Q: The target is a bacterial acylphosphatase: MADREAHVIVSGRVQGVWFRASTKEAADRVGARGWVRNLPDGRVEALIQGSEEQVRAVIDFMKVGPPGARVEDIQVVWKEPDQVYDSFSITYA

The starting antibody Fv is: VH: QVQLQQPGAELVMPGASVKLSCKASGYTFTLYTMHWVKQRPGEGLEWIGEIRPSNGKTNDNQKFKGKATLTVDKSSSTAYMQLSSLTSEDSAVYYCARIDLILTGGVGTDYWGQGTSVTVSS VL: DIQMTQSPSSLSASLGGKVTITCKASQDVRFLLAWYQHKPGKGPRLLIHYIIRLAPGIPSRFSGSGSGRDYSFSISNLEPVDIATYYCLQLGKTGTFGAGTKLELK

In silico complex, binder last:
């Protein structure tokens, strides 16, 4: 089911620009699971599960973001899943 | 290089069914949804539906409920659309397409088959 | 399903001019809104996706705008190669093409 997991944080102009909605759409289209949320400090955080290729596709989207976004930095940490998600959700911090 | 191969033409009898194929190559078939689009002569494009090959889940245009059934064969990287109970209104070109409006690093790309021309004889 | 009302159904314009095509959705489409060009004998060609973002190789004389339910697509500095039929596409849970706009040059 989930082979790989990545924890991703993006910085820049990433809130208020449909970033979370766009990330969910990207994840749903490739079949990745997990969640995305806004952080109180203005960043966007995601946890992405799937095959390495599925996870990388969502990460590659997040490096650019939707047209209104300006991604200044992206941090990616690969780790072993400790729980399995069956969908990709927008959540809240 | 991404390719979507479709047969060029199908001639079918009214009331019959036909199963149209779309063989994908040059990419991981299960990673992207496959779309089907109809165009009758002299008319516009009409979205039929999409299928996610990884799990077979579809989203379908209600207009085509009962008419079009989407499936995939992951082992051959082939998407299928079966059209049932054919009438002259089903005579059209049918495209398969990999439409990516959001993925691929934020660069929109799409790939289209050449289309299959279905003719329902009278 | 979402309805897409595309206007006008046809246009006639001069070389070097500018045209604008609109699509109105029956409900909020948000961001999965694209514009396609379709010429006879060829497959459809993506011009703009994400409302405003040009596809690879598409010149900047093509542009898109809009939000909510109301979307516009423009071609400036019209060239003979722009003779085609143009479609909006919304692609959320289900997809819907507009009815198309046939562009001719005077």
């Amino acid at each position: 089911m989930a082979d790989r997991e990545a924890h991703v944080i993006v910085s820049g102009r990433v809130q208020g620009v449909w970033f979370r909605a766009s990330t969910k759409e990207a994840a749903d289209r490739v079949g990745a699971r997990g969640w995305v949320r806004n952080l109180p400090d203005g960043r966007v955080e995601a946890l992405i599960q799937g095959s390495e290729e599925q996870v990388r596709a969502v990460i590659d989207f997040m490096k650019v973001g939707p047209p209104g976004a300006r991604v200044e930095d992206i941090q990616v940490v690969w780790k072993e899943p400790d729980q399995v998600y069956d969908s990709f959700s927008i959540t809240y911090a | 290089q991404v390719q979507l191969q479709q047969p060029g033409a199908e001639l079918v009898m009214p009331g019959a069914s036909v199963k149209l194929s779309c063989k994908a190559s040059g990419y991981t078939f299960t990673l992207y949804t496959m779309h089907w689009v109809k165009q009758r002569p002299g008319e516009g494009l009409e979205w039929i539906g999409e299928i996610r090959p990884s799990n077979g889940k579809t989203n379908d245009n209600q207009k085509f409920k009962g008419k079009a059934t989407l499936t995939v064969d992951k082992s051959s990287s082939t998407a299928y659309m079966q059209l049932s109970s054919l009438t002259s209104e089903d005579s059209a070109v049918y495209y398969c397409a990999r439409i990516d409006l959001i993925l691929t690093g934020g660069v929109g790309t799409d790939y289209w088959g050449q289309g299959t021309s279905v003719t329902v004889s009278s | 399903d979402i309805q897409m009302t595309q206007s006008p159904s046809s246009l006639s314009a001069s070389l070097g001019g500018k045209v604008t095509i609109t699509c109105k959705a029956s409900q909020d489409v948000r961001f999965l809104l694209a514009w396609y060009q379709h010429k006879p004998g060829k497959g459809p060609r993506l011009l703009i996706h994400y409302i405003i973002r040009l596809a690879p190789g598409i010149p900047s004389r093509f542009s898109g705008s809009g939000s909510g339910r109301d979307y516009s697509f423009s071609i400036s500095n019209l060239e003979p190669v722009d003779i085609a039929t143009y479609y909006c596409l919304q692609l959320g849970k289900t997809g819907t093409f507009g009815a198309g706009t046939k562009l001719e040059l005077k």

All structures and binding changes here are computed predictions, and none is confirmed by measurement.

Numbering each chain sequentially, do heavy leucine 31 to isoleucine, threonine 33 to tyrosine and threonine 104 to proline improve or worsen predicted binding?

A: They improve predicted binding and become the reference. Heavy Ile31 keeps leucine's contacts with target Val30, Glu53 and Gln54. Heavy Tyr33 lies against target Arg29, which threonine only grazed, and heavy Pro104 newly meets target Asp60, Phe61 and Val64. The added packing probably helps, though no single replacement can be credited.

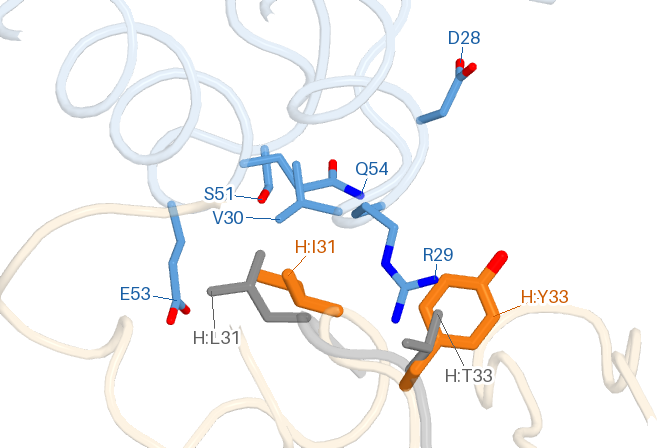
Heavy leucine 31 to isoleucine and threonine 33 to tyrosine near target Arg29, Val30 and Glu53, with old side chains gray, new ones orange and target residues blue. Each close-up shows one of several predicted models, with close polar atoms joined by dashes; some don't hold up in repeat predictions, and the text doesn't count them.

Q: Do heavy arginine 52 to histidine and light tyrosine 50 to serine damage the interface?

A: Yes, predicted binding suffers. Heavy His52 moves arginine's hydrogen bond from the target backbone at Asp28 to Arg29. Light Ser50 seems too small to replace the ring that covered target Phe61, Pro66 and Pro67.

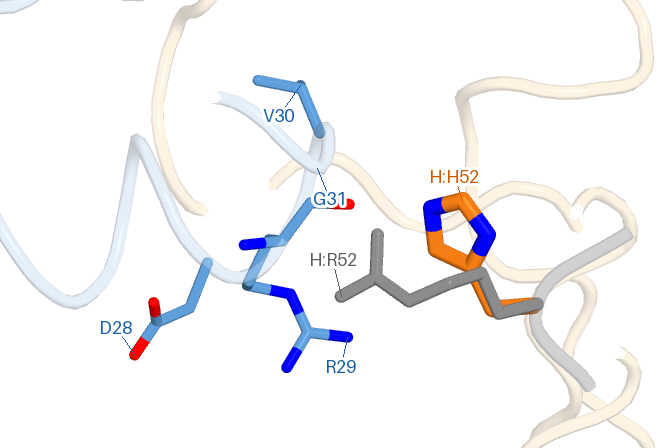
Heavy arginine 52 to histidine near target Asp28 and Arg29.

Q: How does a variant with heavy arginine 52 to tryptophan and light phenylalanine 31 to valine rank against the reference?

A: The reference is predicted to bind far more strongly. The variant has no reliable placement, so its contacts are unknown. It gives up the arginine bonded to target Asp28 and the ring touching target Trp18, Pro66 and Pro67.

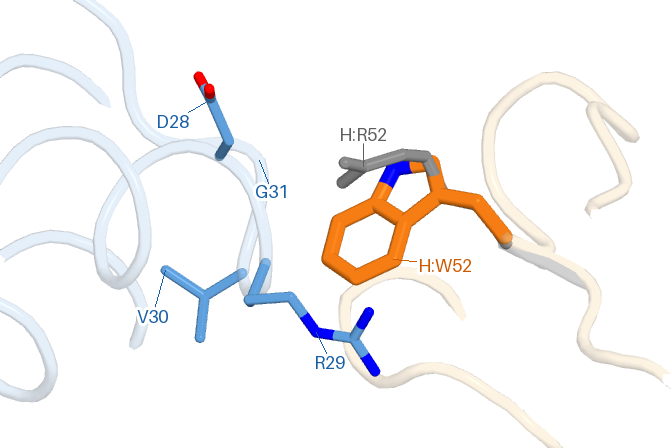
Heavy arginine 52 to tryptophan, overlaid on the reference pose near target Asp28.

Q: Is computed binding increased, decreased or unchanged by heavy tyrosine 33 to valine and leucine 103 to isoleucine?

A: Decreased, in the prediction. Heavy Ile103 still meets target Ala57, but heavy Val33 hardly reaches target Arg29. Losing the ring along that long side chain is a plausible cause.

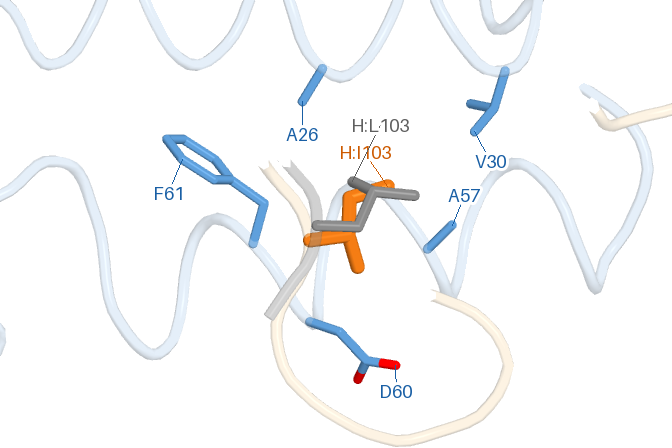
Heavy leucine 103 to isoleucine near target Ala57.

Q: What's the verdict on heavy isoleucine 31 to tyrosine and light glycine 92 to methionine?

A: Unfavorable: much weaker predicted binding, with no dependable pose. Heavy Ile31 fitted against target Val30, Glu53 and Gln54, and light Gly92 skimmed target Arg29. Either larger side chain might crowd its site.

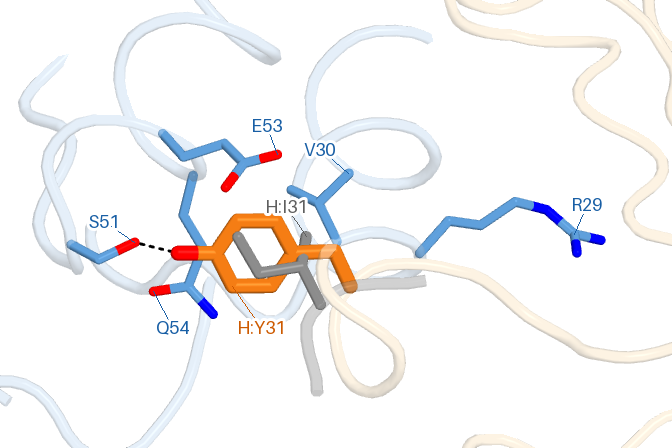
Heavy isoleucine 31 to tyrosine near target Val30, Glu53 and Gln54.

Q: Do heavy tyrosine 32 to arginine, heavy isoleucine 102 to tyrosine and light tyrosine 50 to phenylalanine help or hurt?

A: They hurt predicted binding. Heavy Arg32 drops tyrosine's hydrogen bond to target Glu53. Heavy Tyr102 bonds to target Arg29 but loses isoleucine's nonpolar contacts with target Ala26 and Phe61, perhaps a poor trade. Light Phe50 keeps target Phe61 and Pro67 but leaves Pro66.

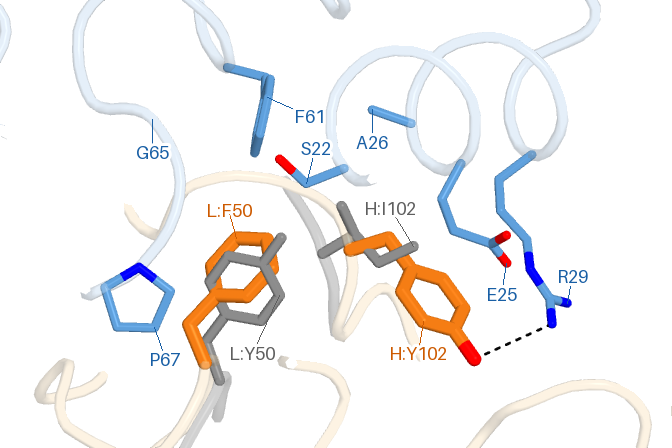
Heavy isoleucine 102 to tyrosine and light tyrosine 50 to phenylalanine around target Arg29, Phe61 and Pro67.

Q: Is the interface harmed by light arginine 30 to aspartate, phenylalanine 31 to glutamate and arginine 53 to tyrosine?

A: Yes, predicted binding falls sharply, and the pose is uncertain. Light Arg30 formed a salt bridge with target Glu25, light Phe31 touched target Trp18, and light Arg53 bonded to the target backbone at Gly65. The new acids may be repelled by Glu25 and suit the nonpolar surface poorly.

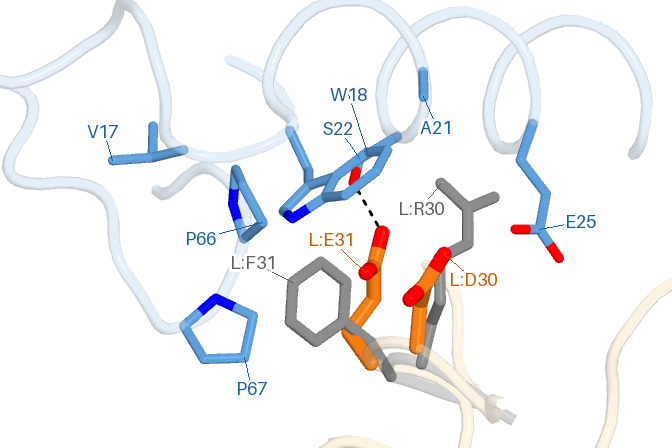
Light arginine 30 to aspartate and phenylalanine 31 to glutamate near target Trp18 and Glu25.

Q: Which is predicted to bind more strongly, the reference or a variant with heavy leucine 103 to phenylalanine, light leucine 32 to phenylalanine and light tyrosine 50 to threonine?

A: The reference, by a wide predicted margin. Heavy Phe103 adds contact with target Val30, and light Phe32 settles against target Glu25. Light Thr50, however, loses target Phe61 and Pro66, suggesting that bulk elsewhere cannot replace that ring.

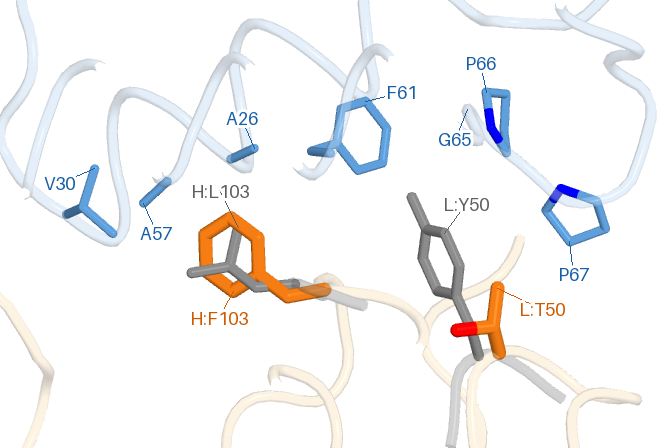
Light tyrosine 50 to threonine and heavy leucine 103 to phenylalanine around target Ala57, Phe61 and Pro67.

Q: How would you classify the effect of heavy tyrosine 32 to phenylalanine and valine 107 to tryptophan?

A: Predicted binding increases, and this becomes the reference. Heavy Phe32 loses the hydrogen bond to target Glu53. But where valine made no lasting contact, heavy Trp107 spreads across target Glu53, Arg56, Ala57 and Asp60, hydrogen bonding to Asp60. A broad ring with an NH donor suits this partly charged helix and probably outweighs the loss.

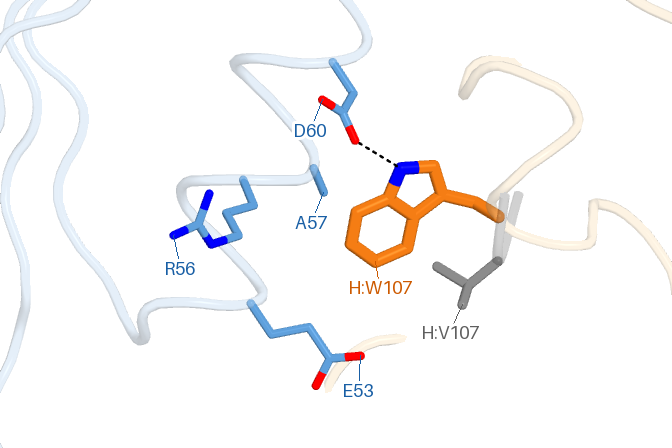
Heavy valine 107 to tryptophan beside target Glu53, Arg56, Ala57 and Asp60.

Q: What's the verdict on light leucine 32 to glutamine and tyrosine 50 to phenylalanine?

A: No real predicted change, so the reference stays. Light Phe50 preserves the contacts with target Phe61, Pro66 and Pro67. Light Gln32 gains a hydrogen bond to target Glu25 while light Arg30 loses its salt bridge there, and these may cancel.

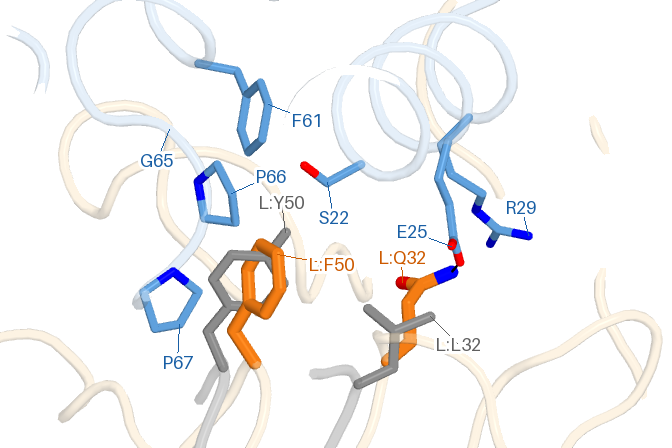
Light tyrosine 50 to phenylalanine and leucine 32 to glutamine near target Glu25, Phe61 and Pro67.

Q: Are light arginine 30 to aspartate, phenylalanine 31 to tryptophan and leucine 32 to glycine expected to improve or worsen binding?

A: They greatly worsen predicted binding, leaving no trustworthy pose. An acid again replaces the partner of target Glu25. The larger ring near target Trp18 and the more flexible glycine could also unsettle this loop.

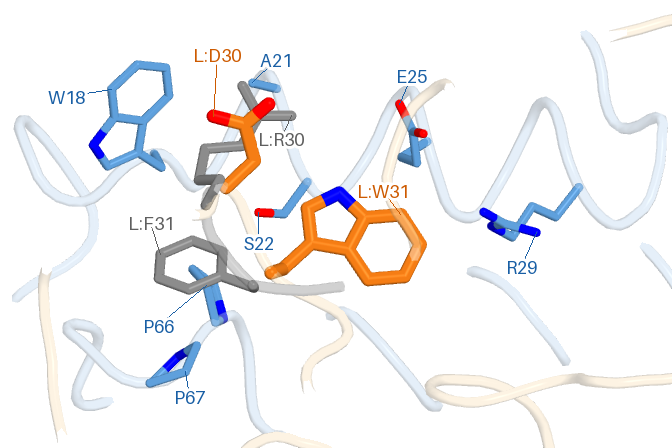
Light phenylalanine 31 to tryptophan and arginine 30 to aspartate near target Trp18 and Glu25.

Q: Do heavy threonine 28 to valine and isoleucine 99 to asparagine damage the interface?

A: Yes, severely in the prediction, and the binder cannot be placed reliably. Valine lacks the hydroxyl that heavy Thr28 offered target Glu53. Heavy Ile99 only brushed target Arg29, so any harm there may involve loop shape.

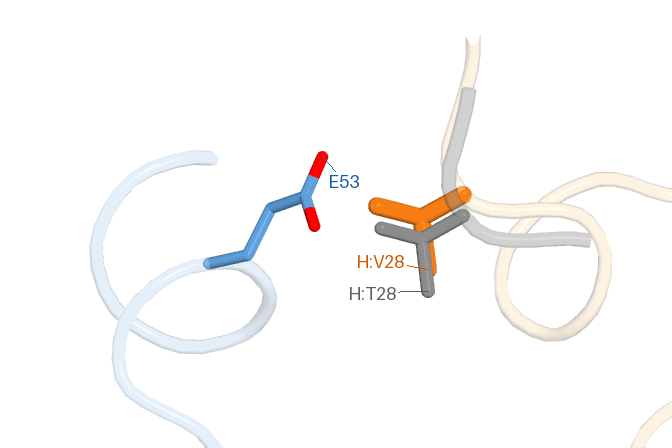
Heavy threonine 28 to valine, overlaid on the reference pose near target Glu53.

Q: How do heavy isoleucine 31 to serine, heavy arginine 52 to asparagine and light leucine 32 to phenylalanine compare with the reference?

A: The reference is predicted to be far stronger, and the variant's pose is unresolved. The shorter heavy-chain residues may surrender both the packing at target Val30 and the bond to target Asp28. The role of light Phe32, near target Glu25, is unclear.

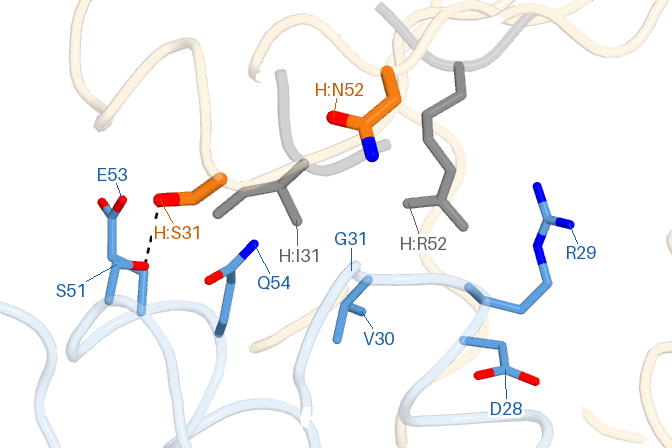
Heavy isoleucine 31 to serine and arginine 52 to asparagine near target Asp28, Val30 and Glu53.

Q: Do heavy glycine 106 to glutamate and light isoleucine 51 to valine raise modelled binding, lower it or leave it unchanged?

A: They raise predicted binding and are carried forward in the reference. Heavy position 106 has no stable target contact before or after, and light Val51 just grazes target Pro67. The contacts don't explain this gain.

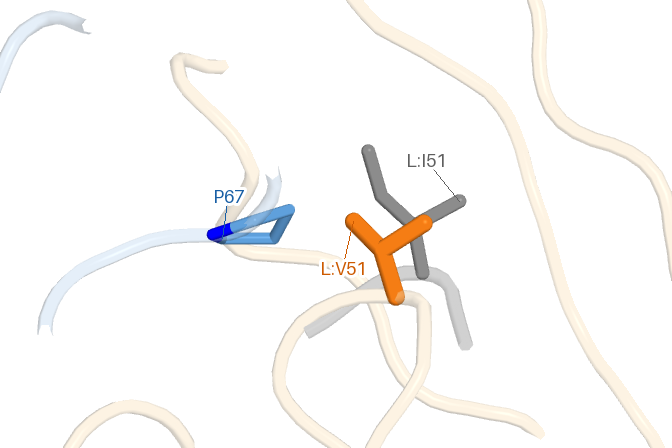
Light isoleucine 51 to valine near target Pro67.

Q: What's the verdict on heavy tyrosine 33 to phenylalanine, light arginine 30 to asparagine and light tyrosine 50 to proline?

A: Unfavorable: weaker predicted binding. Heavy Phe33 still lies against target Arg29, so the light chain is the likelier cause. Light Asn30 loses the salt bridge to target Glu25. Light Pro50 keeps only target Pro67, losing Phe61, Pro66 and a hydrogen bond to Ser22.

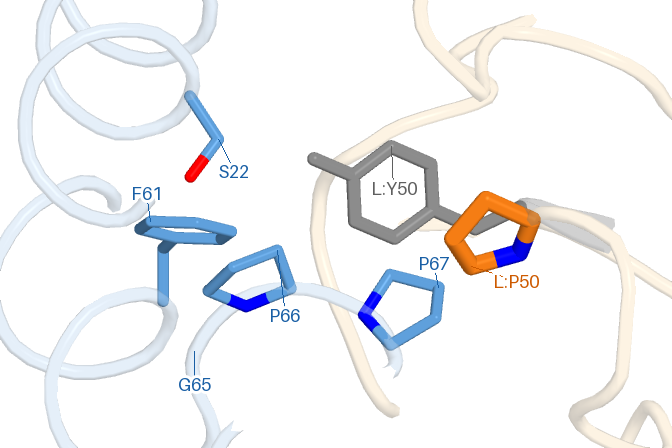
Light tyrosine 50 to proline near target Ser22, Phe61 and Pro67.

Q: Is computed binding better or worse with heavy arginine 52 to asparagine, isoleucine 102 to phenylalanine and proline 104 to phenylalanine?

A: Far worse, by prediction. Heavy Asn52 no longer reaches target Asp28, and heavy Phe102 trades target Phe61 for Arg29. Heavy Phe104 loses target Asp60, and heavy Trp107 loses its hydrogen bond there, so the added rings may distort the loop.

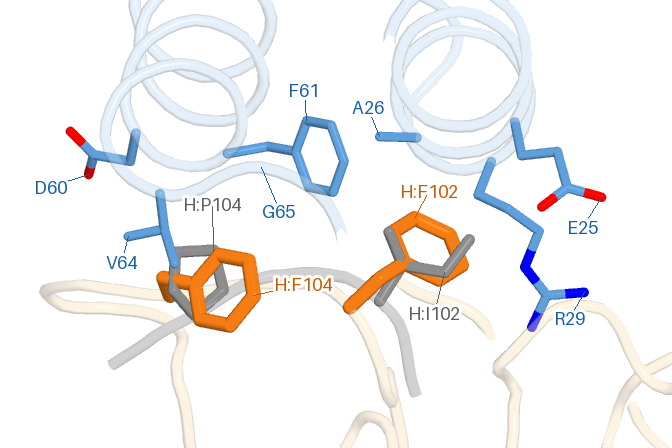
Heavy isoleucine 102 to phenylalanine and proline 104 to phenylalanine near target Arg29, Asp60 and Phe61.

Q: Do heavy arginine 52 to glutamate and light tyrosine 50 to leucine harm the interface?

A: Yes, predicted binding weakens. Heavy Glu52 cannot donate arginine's hydrogen bond to the target Asp28 backbone. Light Leu50 retains only target Pro67, suggesting that being hydrophobic is not enough here.

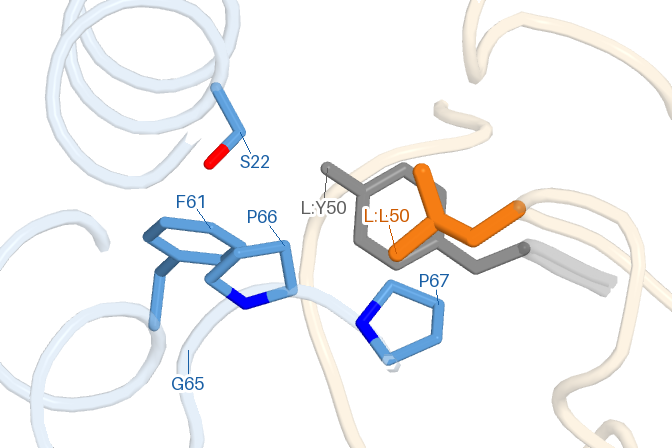
Light tyrosine 50 to leucine near target Ser22, Phe61 and Pro67.

Q: Which design is best overall?

A: The current reference, predicted to bind far better than the start. It carries heavy Ile31, Phe32, Tyr33, Pro104, Glu106 and Trp107, plus light Val51: VH: QVQLQQPGAELVMPGASVKLSCKASGYTFTIFYMHWVKQRPGEGLEWIGEIRPSNGKTNDNQKFKGKATLTVDKSSSTAYMQLSSLTSEDSAVYYCARIDLILPGEWGTDYWGQGTSVTVSS VL: DIQMTQSPSSLSASLGGKVTITCKASQDVRFLLAWYQHKPGKGPRLLIHYVIRLAPGIPSRFSGSGSGRDYSFSISNLEPVDIATYYCLQLGKTGTFGAGTKLELK

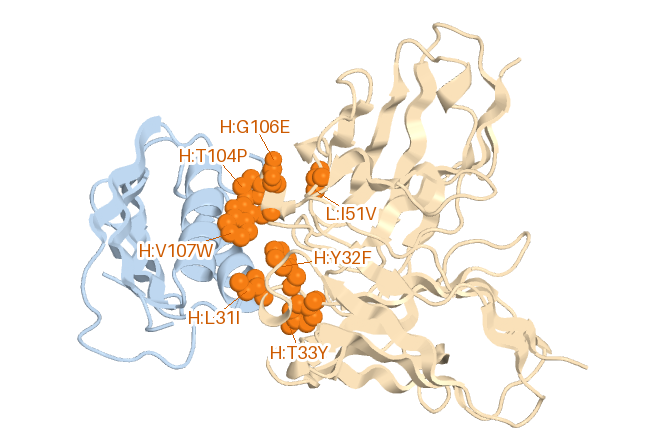
The final complex, with the target pale blue, the binder pale orange and the changed side chains as orange spheres.

Q: What does this target want from a binder?

A: The predictions favor well-placed rings: heavy Tyr33 along target Arg29, heavy Trp107 against the helix around target Asp60, light Phe31 by target Trp18, and light Tyr50, or possibly phenylalanine, over target Phe61, Pro66 and Pro67. They favor compact nonpolar residues at heavy 31, 102, 103 and 104, facing target Ala26, Val30, Ala57, Phe61 and Val64.

The favored polar pairings are heavy Thr28 with target Glu53, heavy Glu50 with target Arg29, light Arg30 with target Glu25, and heavy Arg52 and light Arg53 with the target backbone at Asp28 and Gly65.

Since replacements always come in groups, the cautions are inferences: avoid acids at light 30 and 31, nonaromatic residues at light 50, replacing heavy Arg52, and rings at heavy 31 or 102 to 104.